A minibinder for a fungal histone-fold protein

The surface this binder covers is a largely helical stretch of the target, where nonpolar side chains lie among glutamates, with loops at either end. The target is a CBF/NF-Y/archaeal histone domain-containing transcription factor from Pezizomycotina, possibly just one domain of it.

Target sequence: MEARETAPAFDFEVKEQDRWLPIANVARIMKNALPENAKIAKEAKECMQECVSEFISFITSEASEKCQQEKRKTVNGEDILFAMTSLGFENYSEALKIYLAKYREVSIL

Starting 76-residue binder: PNKEELTPKEWPRARLEALFNLAIRVILLKARPDDPATPEEIQDAIQEGQDFLERYGGDFPRMAKIVRKLIRMLRQ

In silico complex, binder last:
Amino acid sequence: MEARETAPAFDFEVKEQDRWLPIANVARIMKNALPENAKIAKEAKECMQECVSEFISFITSEASEKCQQEKRKTVNGEDILFAMTSLGFENYSEALKIYLAKYREVSIL
Amino acid sequence: PNKEELTPKEWPRARLEALFNLAIRVILLKARPDDPATPEEIQDAIQEGQDFLERYGGDFPRMAKIVRKLIRMLRQ
């Protein structure tokens, strides 16, 4: 009776072909993490952008797989956090939970 | 270390960590204008990249492409 949902996979495939983070945003984040006088080559920015894309794709794919098994079509932030913890990125997941809690507190106040 | 007993899901994590650690290492070595990387630091990073390619490069062409770019940066 329940029809199979394919829309989430369709949307993800389209976004996978696009760059998730503009290279200027990647460069800004890298510059903030490096010494003030550091020079970051364009190829280094592109490599980091590609690495981040691989990380996001990996986490999102695991979260999407779980959603498909549960017959849900939307991957939310808690699905992402759960996938990160399940894949062994619990340190990153804990940091994001703290950030999310602070964001919600600011939004309510 | 704790990565020696990886589960199938932990293998992708180990691969991603190796990719990121190499990328960060290369970027930091090349972004030191007042303290240039030594030949030993450069060669060690190249070897780490070559080890990645031997272990993962055949099965993960996108990551292999990234690592080859990182090695190329080190040789410049």

All structures and binding effects here are computed and would need experiments to confirm them. Every mutation is in the binder, and each variant is built on and compared with the incumbent, the best design so far.

1. Before I order glutamate in place of Arg13, glutamine in place of Phe20 and valine in place of Ile27, do they hurt predicted binding? Yes, it suffers. These first-helix residues all meet the target: Arg13 hydrogen-bonds to its Gly88 backbone, Phe20 rests against Cys51, Val52 and Phe55, and Ile27 against Met30, Ala44 and Met48. The variant cannot be placed reliably, and no single mutation can be blamed.

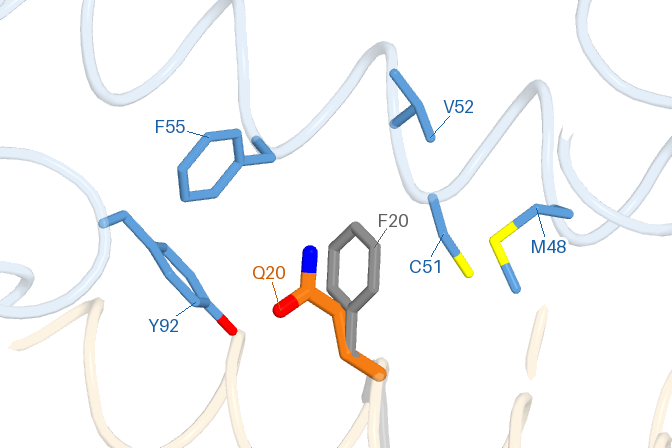
Glutamine in place of Phe20, overlaid on the earlier pose near Cys51, Val52 and Phe55, with the old side chain gray, the new orange and target residues blue. Throughout, dashed lines are the polar contacts of just the one model drawn; only those that persist from model to model count as bonds in the text.

2. Would phenylalanine in place of Pro12, glutamate in place of Arg13 and glycine in place of Leu28 leave binding unaffected? No, it is predicted to drop, and the pose is uncertain. Pro12 meets target Phe58, while Leu28 only grazes target Leu34. Reversing the charge at 13 or loosening the first helix with glycine could each contribute.

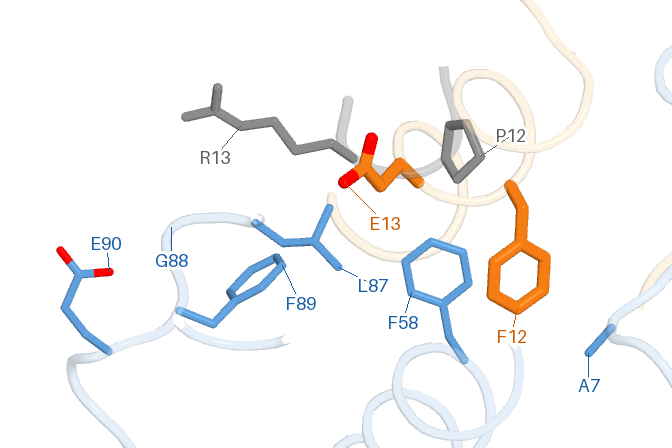
Glutamate in place of Arg13 and phenylalanine in place of Pro12, near target Phe58, Gly88 and Phe89.

3. Does tryptophan in place of Ala31 bind better or worse than the incumbent? Worse, by prediction. This first-helix alanine brushes target loop residues Leu34, Ala38 and Lys39. No dependable pose emerges, perhaps because the large ring lacks room.

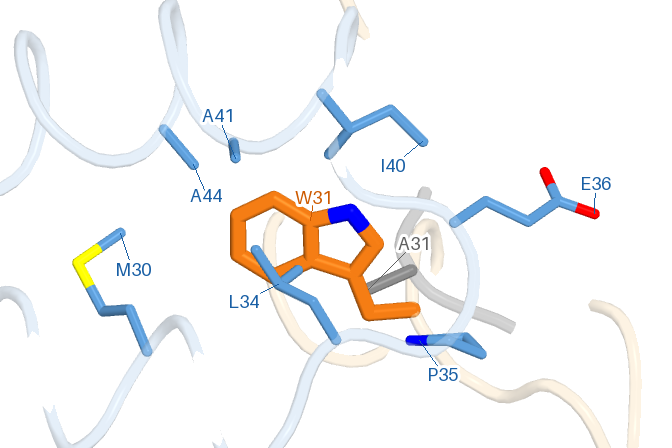
Tryptophan in place of Ala31, near target Leu34, Pro35 and Ile40.

4. What is your best estimate of binding with asparagine in place of Leu19? It weakens, by this estimate. Leu19 lies against target Cys51. The new contacts are uncertain, but a short polar amide probably covers that nonpolar spot poorly.

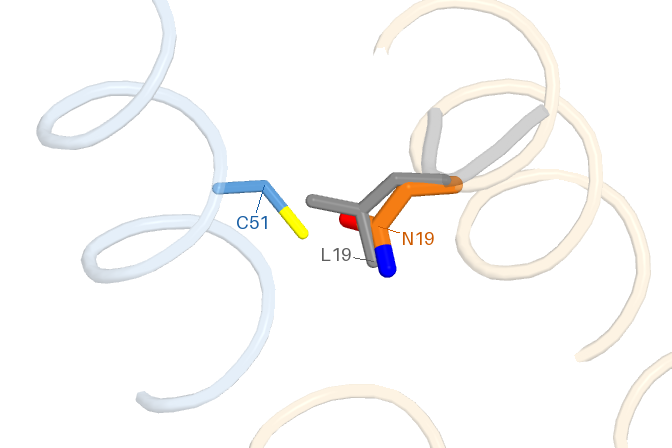
Asparagine in place of Leu19, overlaid on the earlier pose beside target Cys51.

5. If methionine in place of Leu19 and phenylalanine in place of Ile27 were the only differences, would binding stay the same? No, it is expected to decrease, with no convincing pose. Both remain hydrophobic, so shape may matter against target Cys51 or the Met30, Ala44 and Met48 cluster.

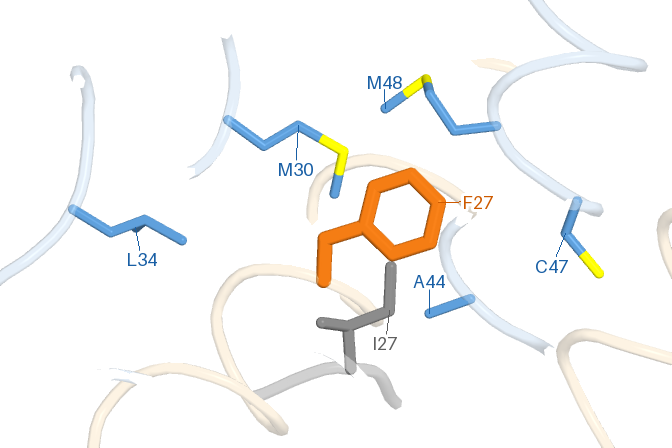
Phenylalanine in place of Ile27, near target Met30, Ala44 and Met48.

6. Before I order histidine in place of Arg13 and proline in place of Met63, do they hurt binding? Yes, the prediction is weaker and the placement unclear. Histidine may not reach target Gly88. Met63 only skims target Glu54, but proline could distort the binder's third helix.

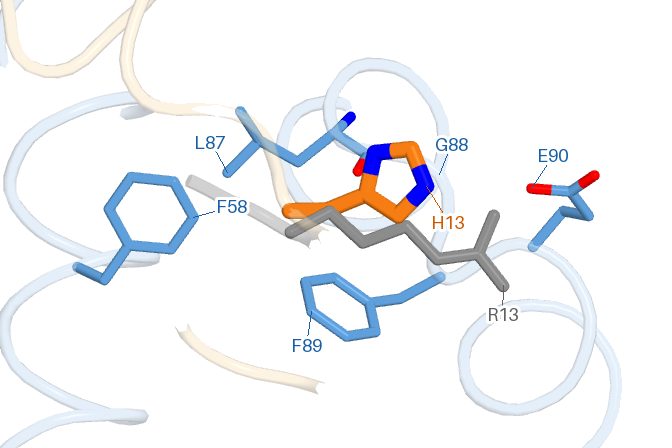
Histidine in place of Arg13, near target Leu87, Gly88 and Phe89.

7. Is it true that leucine in place of Ala31 leaves binding unaffected? No, computed binding falls. As with tryptophan, the binder finds no reliable position, suggesting limited space beside the target's loop.

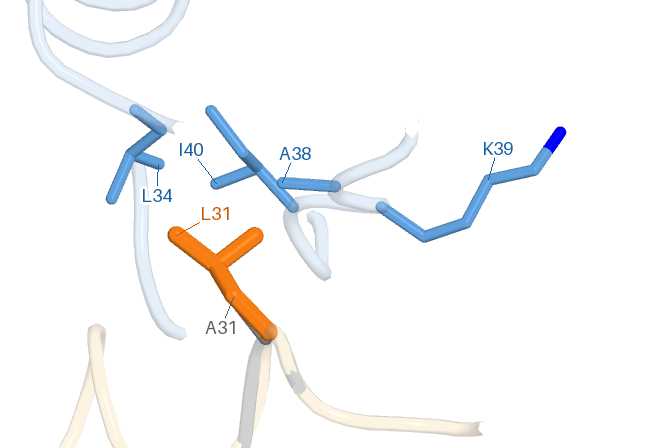
Leucine in place of Ala31, overlaid on the earlier pose near target Leu34, Ala38 and Lys39.

8. Would valine in place of Ile66 bind better or worse than the incumbent? Worse, as modelled. From the third helix, Ile66 presses on target Glu50 and Cys51. The resulting pose is doubtful, but losing one carbon may loosen a close fit.

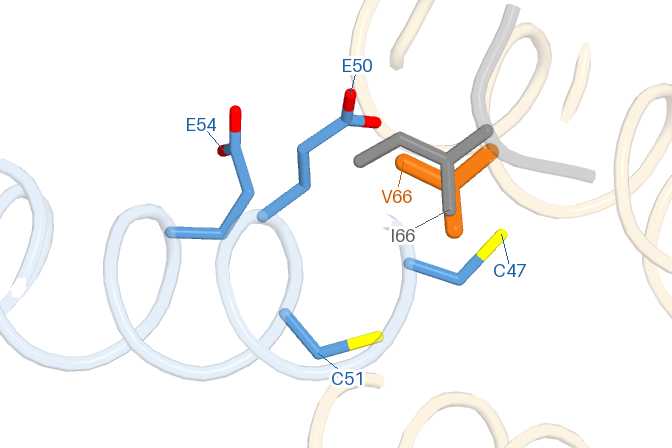
Valine in place of Ile66, near target Glu50 and Cys51.

9. Does serine in place of Ala31 strengthen, weaken or preserve binding? It roughly preserves it, by this estimate. Serine keeps the same light contact with target Leu34, Ala38 and Lys39, so small size seems to be what counts. The starting design remains the incumbent.

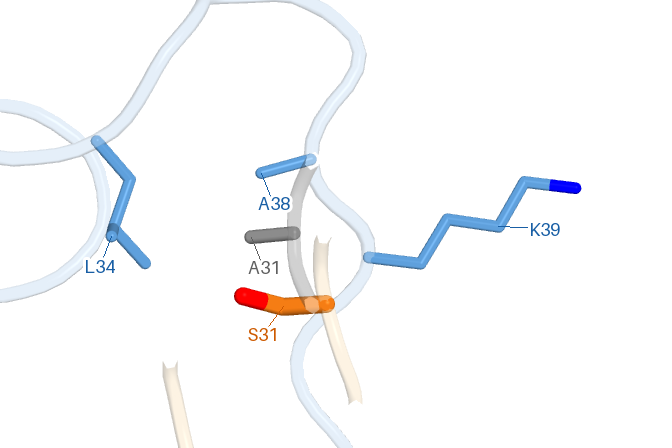
Serine in place of Ala31, beside target Leu34, Ala38 and Lys39.

10. With histidine in place of Leu16, tryptophan in place of Ala31 and leucine in place of Lys69, would binding stay the same? No, it is predicted to decrease, without a trustworthy pose. Leu16 sits against target Glu54 and Phe58, and Lys69 forms a salt bridge with target Glu50 that leucine cannot make. The tryptophan is already unfavorable alone, so the others' effects are unknown.

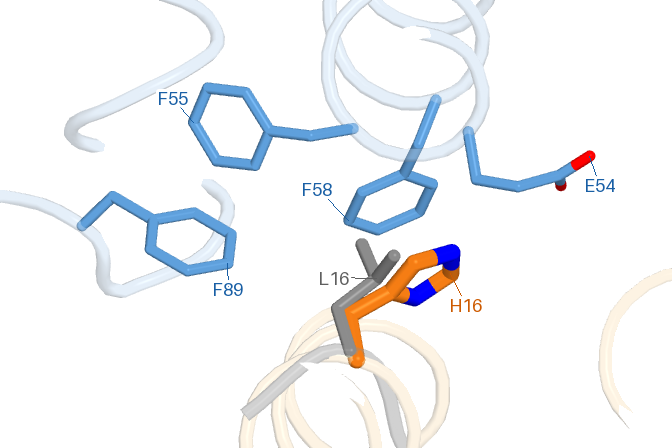
Histidine in place of Leu16, overlaid on the earlier pose near target Glu54, Phe55 and Phe58.

11. Before I order arginine in place of Lys69, does it hurt binding? No, it is computed to be essentially neutral and is not carried forward. This third-helix position keeps its contact with target Cys47 and its bridge to Glu50, adding bridges to Glu43 and Glu46. Exposed ion pairs may add little because water competes for the charges.

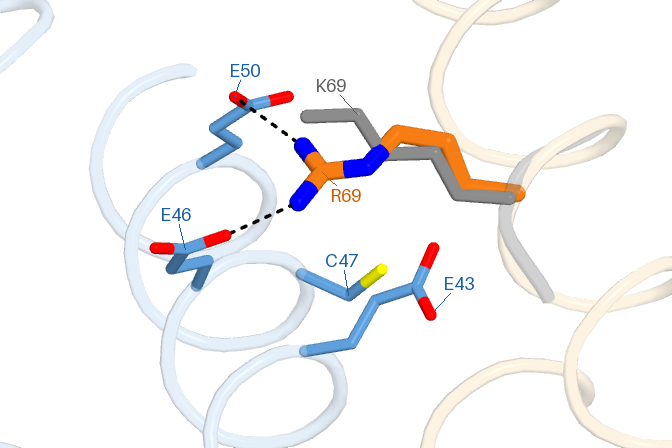
Arginine in place of Lys69, near target Glu43, Glu46, Cys47 and Glu50.

12. Would valine in place of Pro33, arginine in place of Lys65 and arginine in place of Gln76 leave binding unaffected? No, predicted binding rises, and all three enter the incumbent. At the binder's tail, Arg76 turns a glancing contact with target Glu43 into a salt bridge, a plausible but unisolated contributor. In a binder loop, Val33 only brushes target Asn37 and Lys39, whereas proline rested on Asn37. Position 65 stays without lasting contact, and binder Leu19 gains target Glu54.

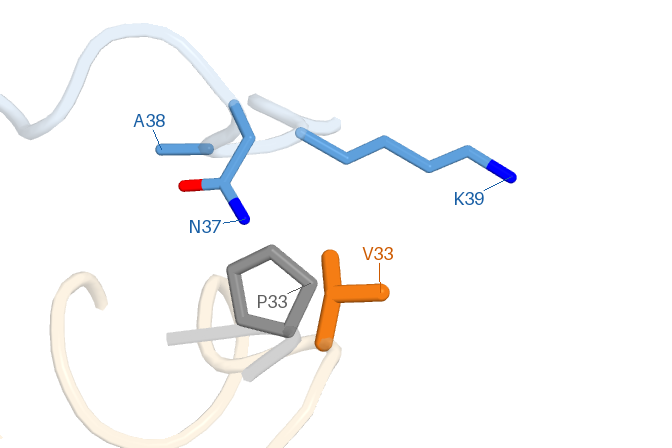
Valine in place of Pro33, near target Asn37, Ala38 and Lys39.

13. Does glutamine in place of Ile66 bind better or worse than the new incumbent? Far worse, by prediction, and no clear pose emerges. Taken with the valine result, this suggests that target Glu50 and Cys51 are best covered by a nonpolar side chain of isoleucine's size.

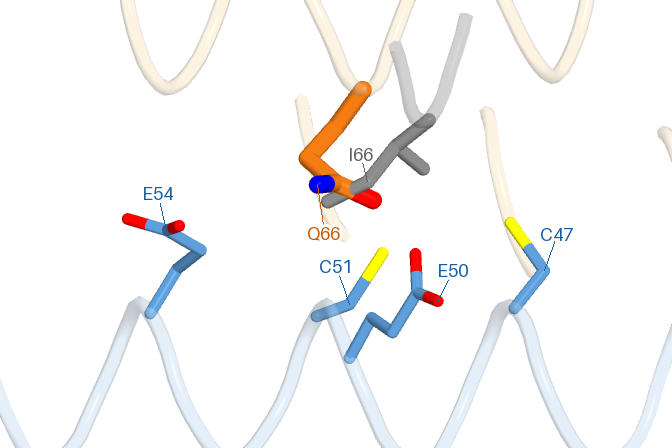
Glutamine in place of Ile66, near target Cys47, Glu50 and Cys51.

14. What is your best estimate of binding with alanine in place of Arg15? It strengthens greatly, by this estimate, and the variant becomes the incumbent. Neither side chain touches the target consistently, and binder Leu19 and Met63 lose contact with target Glu54, so contacts do not explain the gain. Alanine might stabilize the first helix.

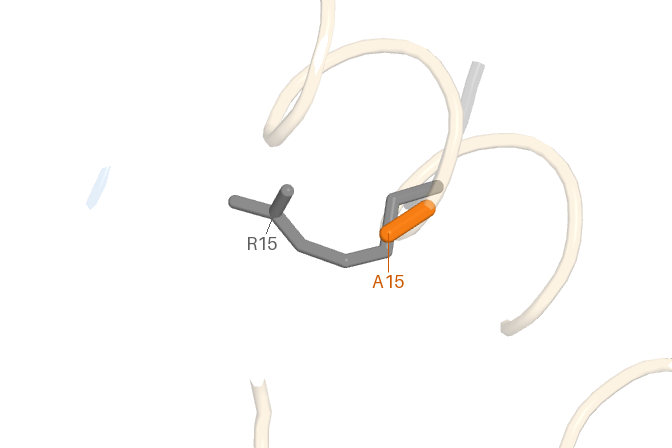
Alanine in place of Arg15, with no target residue close enough to be drawn.

15. With tyrosine in place of Phe20 and lysine in place of Arg62, would binding stay the same? No, it is expected to fall sharply. Tyrosine keeps phenylalanine's contacts and adds hydrogen bonds to the target backbone at Cys51 and Val52. On the third helix, Lys62 still touches target Glu54 but loses the salt bridge. Elsewhere, binder Lys9 gains a bridge to target Glu65, binder Ile27 and Leu28 settle against target Leu34, and binder Arg13 stops packing against target Gly88. A buried hydroxyl, the lost bridge or both could be responsible.

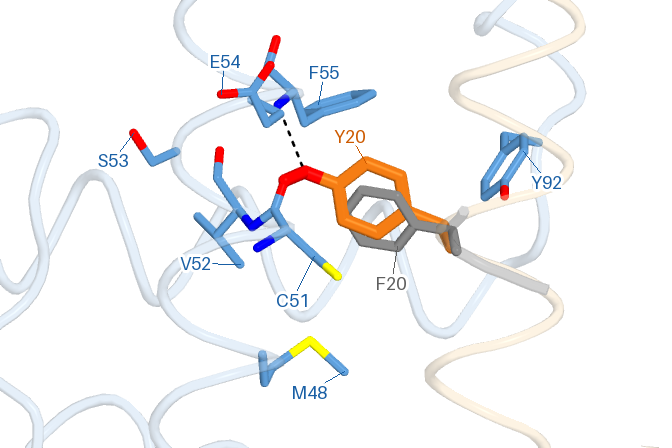
Tyrosine in place of Phe20, near target Cys51, Val52 and Phe55.

16. Before I order lysine in place of Pro12 and valine in place of Glu17, do they hurt binding? No, they are predicted to help, and both are kept. Lys12 retains proline's contact with target Phe58, Val17 lightly touches target Phe89 where glutamate had no steady partner, and binder Lys9 gains a bridge to target Glu65. A more positive first helix may suit this acidic target, though neither mutation is tested alone.

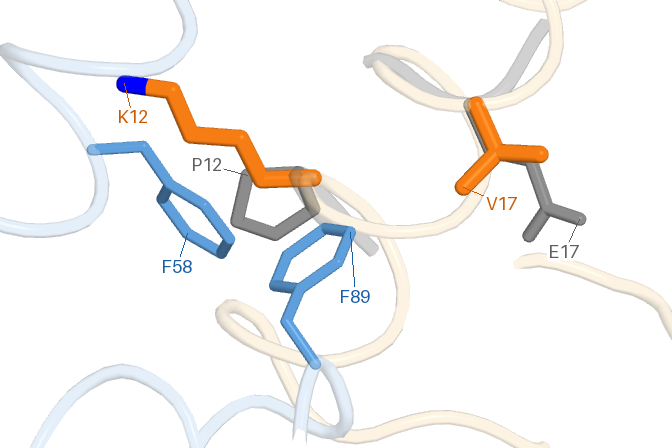
Lysine in place of Pro12 and valine in place of Glu17, near target Phe58 and Phe89.

17. Would asparagine in place of Lys9, glutamine in place of Asp34 and lysine in place of Ile66 leave binding unaffected? No, modelled binding drops steeply and the pose becomes unreliable. Lys9 bridges to target Glu62 and Glu65, and the loop residue Asp34 hydrogen-bonds to target Asn37. Putting a charge at the sensitive position 66 might suffice, but the effects cannot be separated.

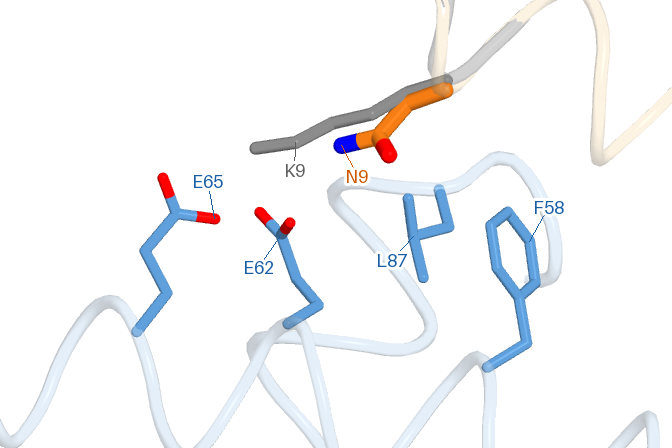
Asparagine in place of Lys9, overlaid on the earlier pose near target Glu62, Glu65 and Leu87.

The best design overall is variant 16, carrying Lys12, Ala15, Val17, Val33, Arg65 and Arg76. It is predicted to bind far better than the start, with a confidently modelled interface.

Final sequence: PNKEELTPKEWKRAALVALFNLAIRVILLKARVDDPATPEEIQDAIQEGQDFLERYGGDFPRMARIVRKLIRMLRR

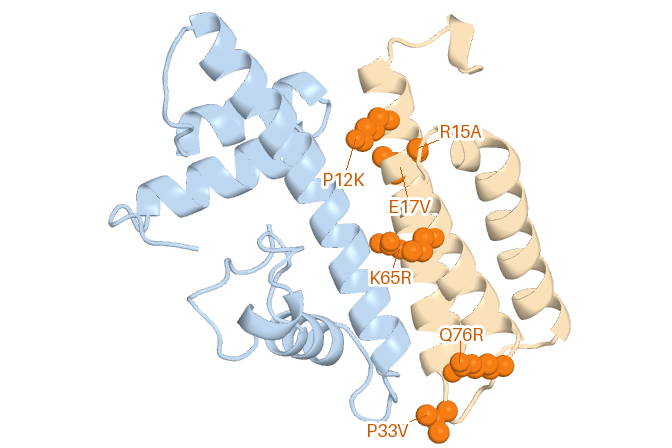
The final complex, with the target pale blue, the binder pale orange and side chains that differ from the start as orange spheres.

For this target, the predictions favor a closely fitted nonpolar center. Binder Leu19 and Ile66 against target Cys51 have the clearest support. Binder Leu16, Phe20, Ile27, Leu70 and Met73 extend that surface, though none is tested alone. Around it, the favored design offers long, positive side chains: Lys9 to target Glu62 and Glu65, Arg62 to Glu54, Lys69 to Glu50, Arg76 to Glu43, and Arg13 to the backbone of Leu87 and Gly88. The predictions also favor alanine at 15, away from the interface. They argue against bulk at 31, polar replacements at 19 or 66, shortening Ile66, and assuming that extra hydrogen bonds or salt bridges make a better binder.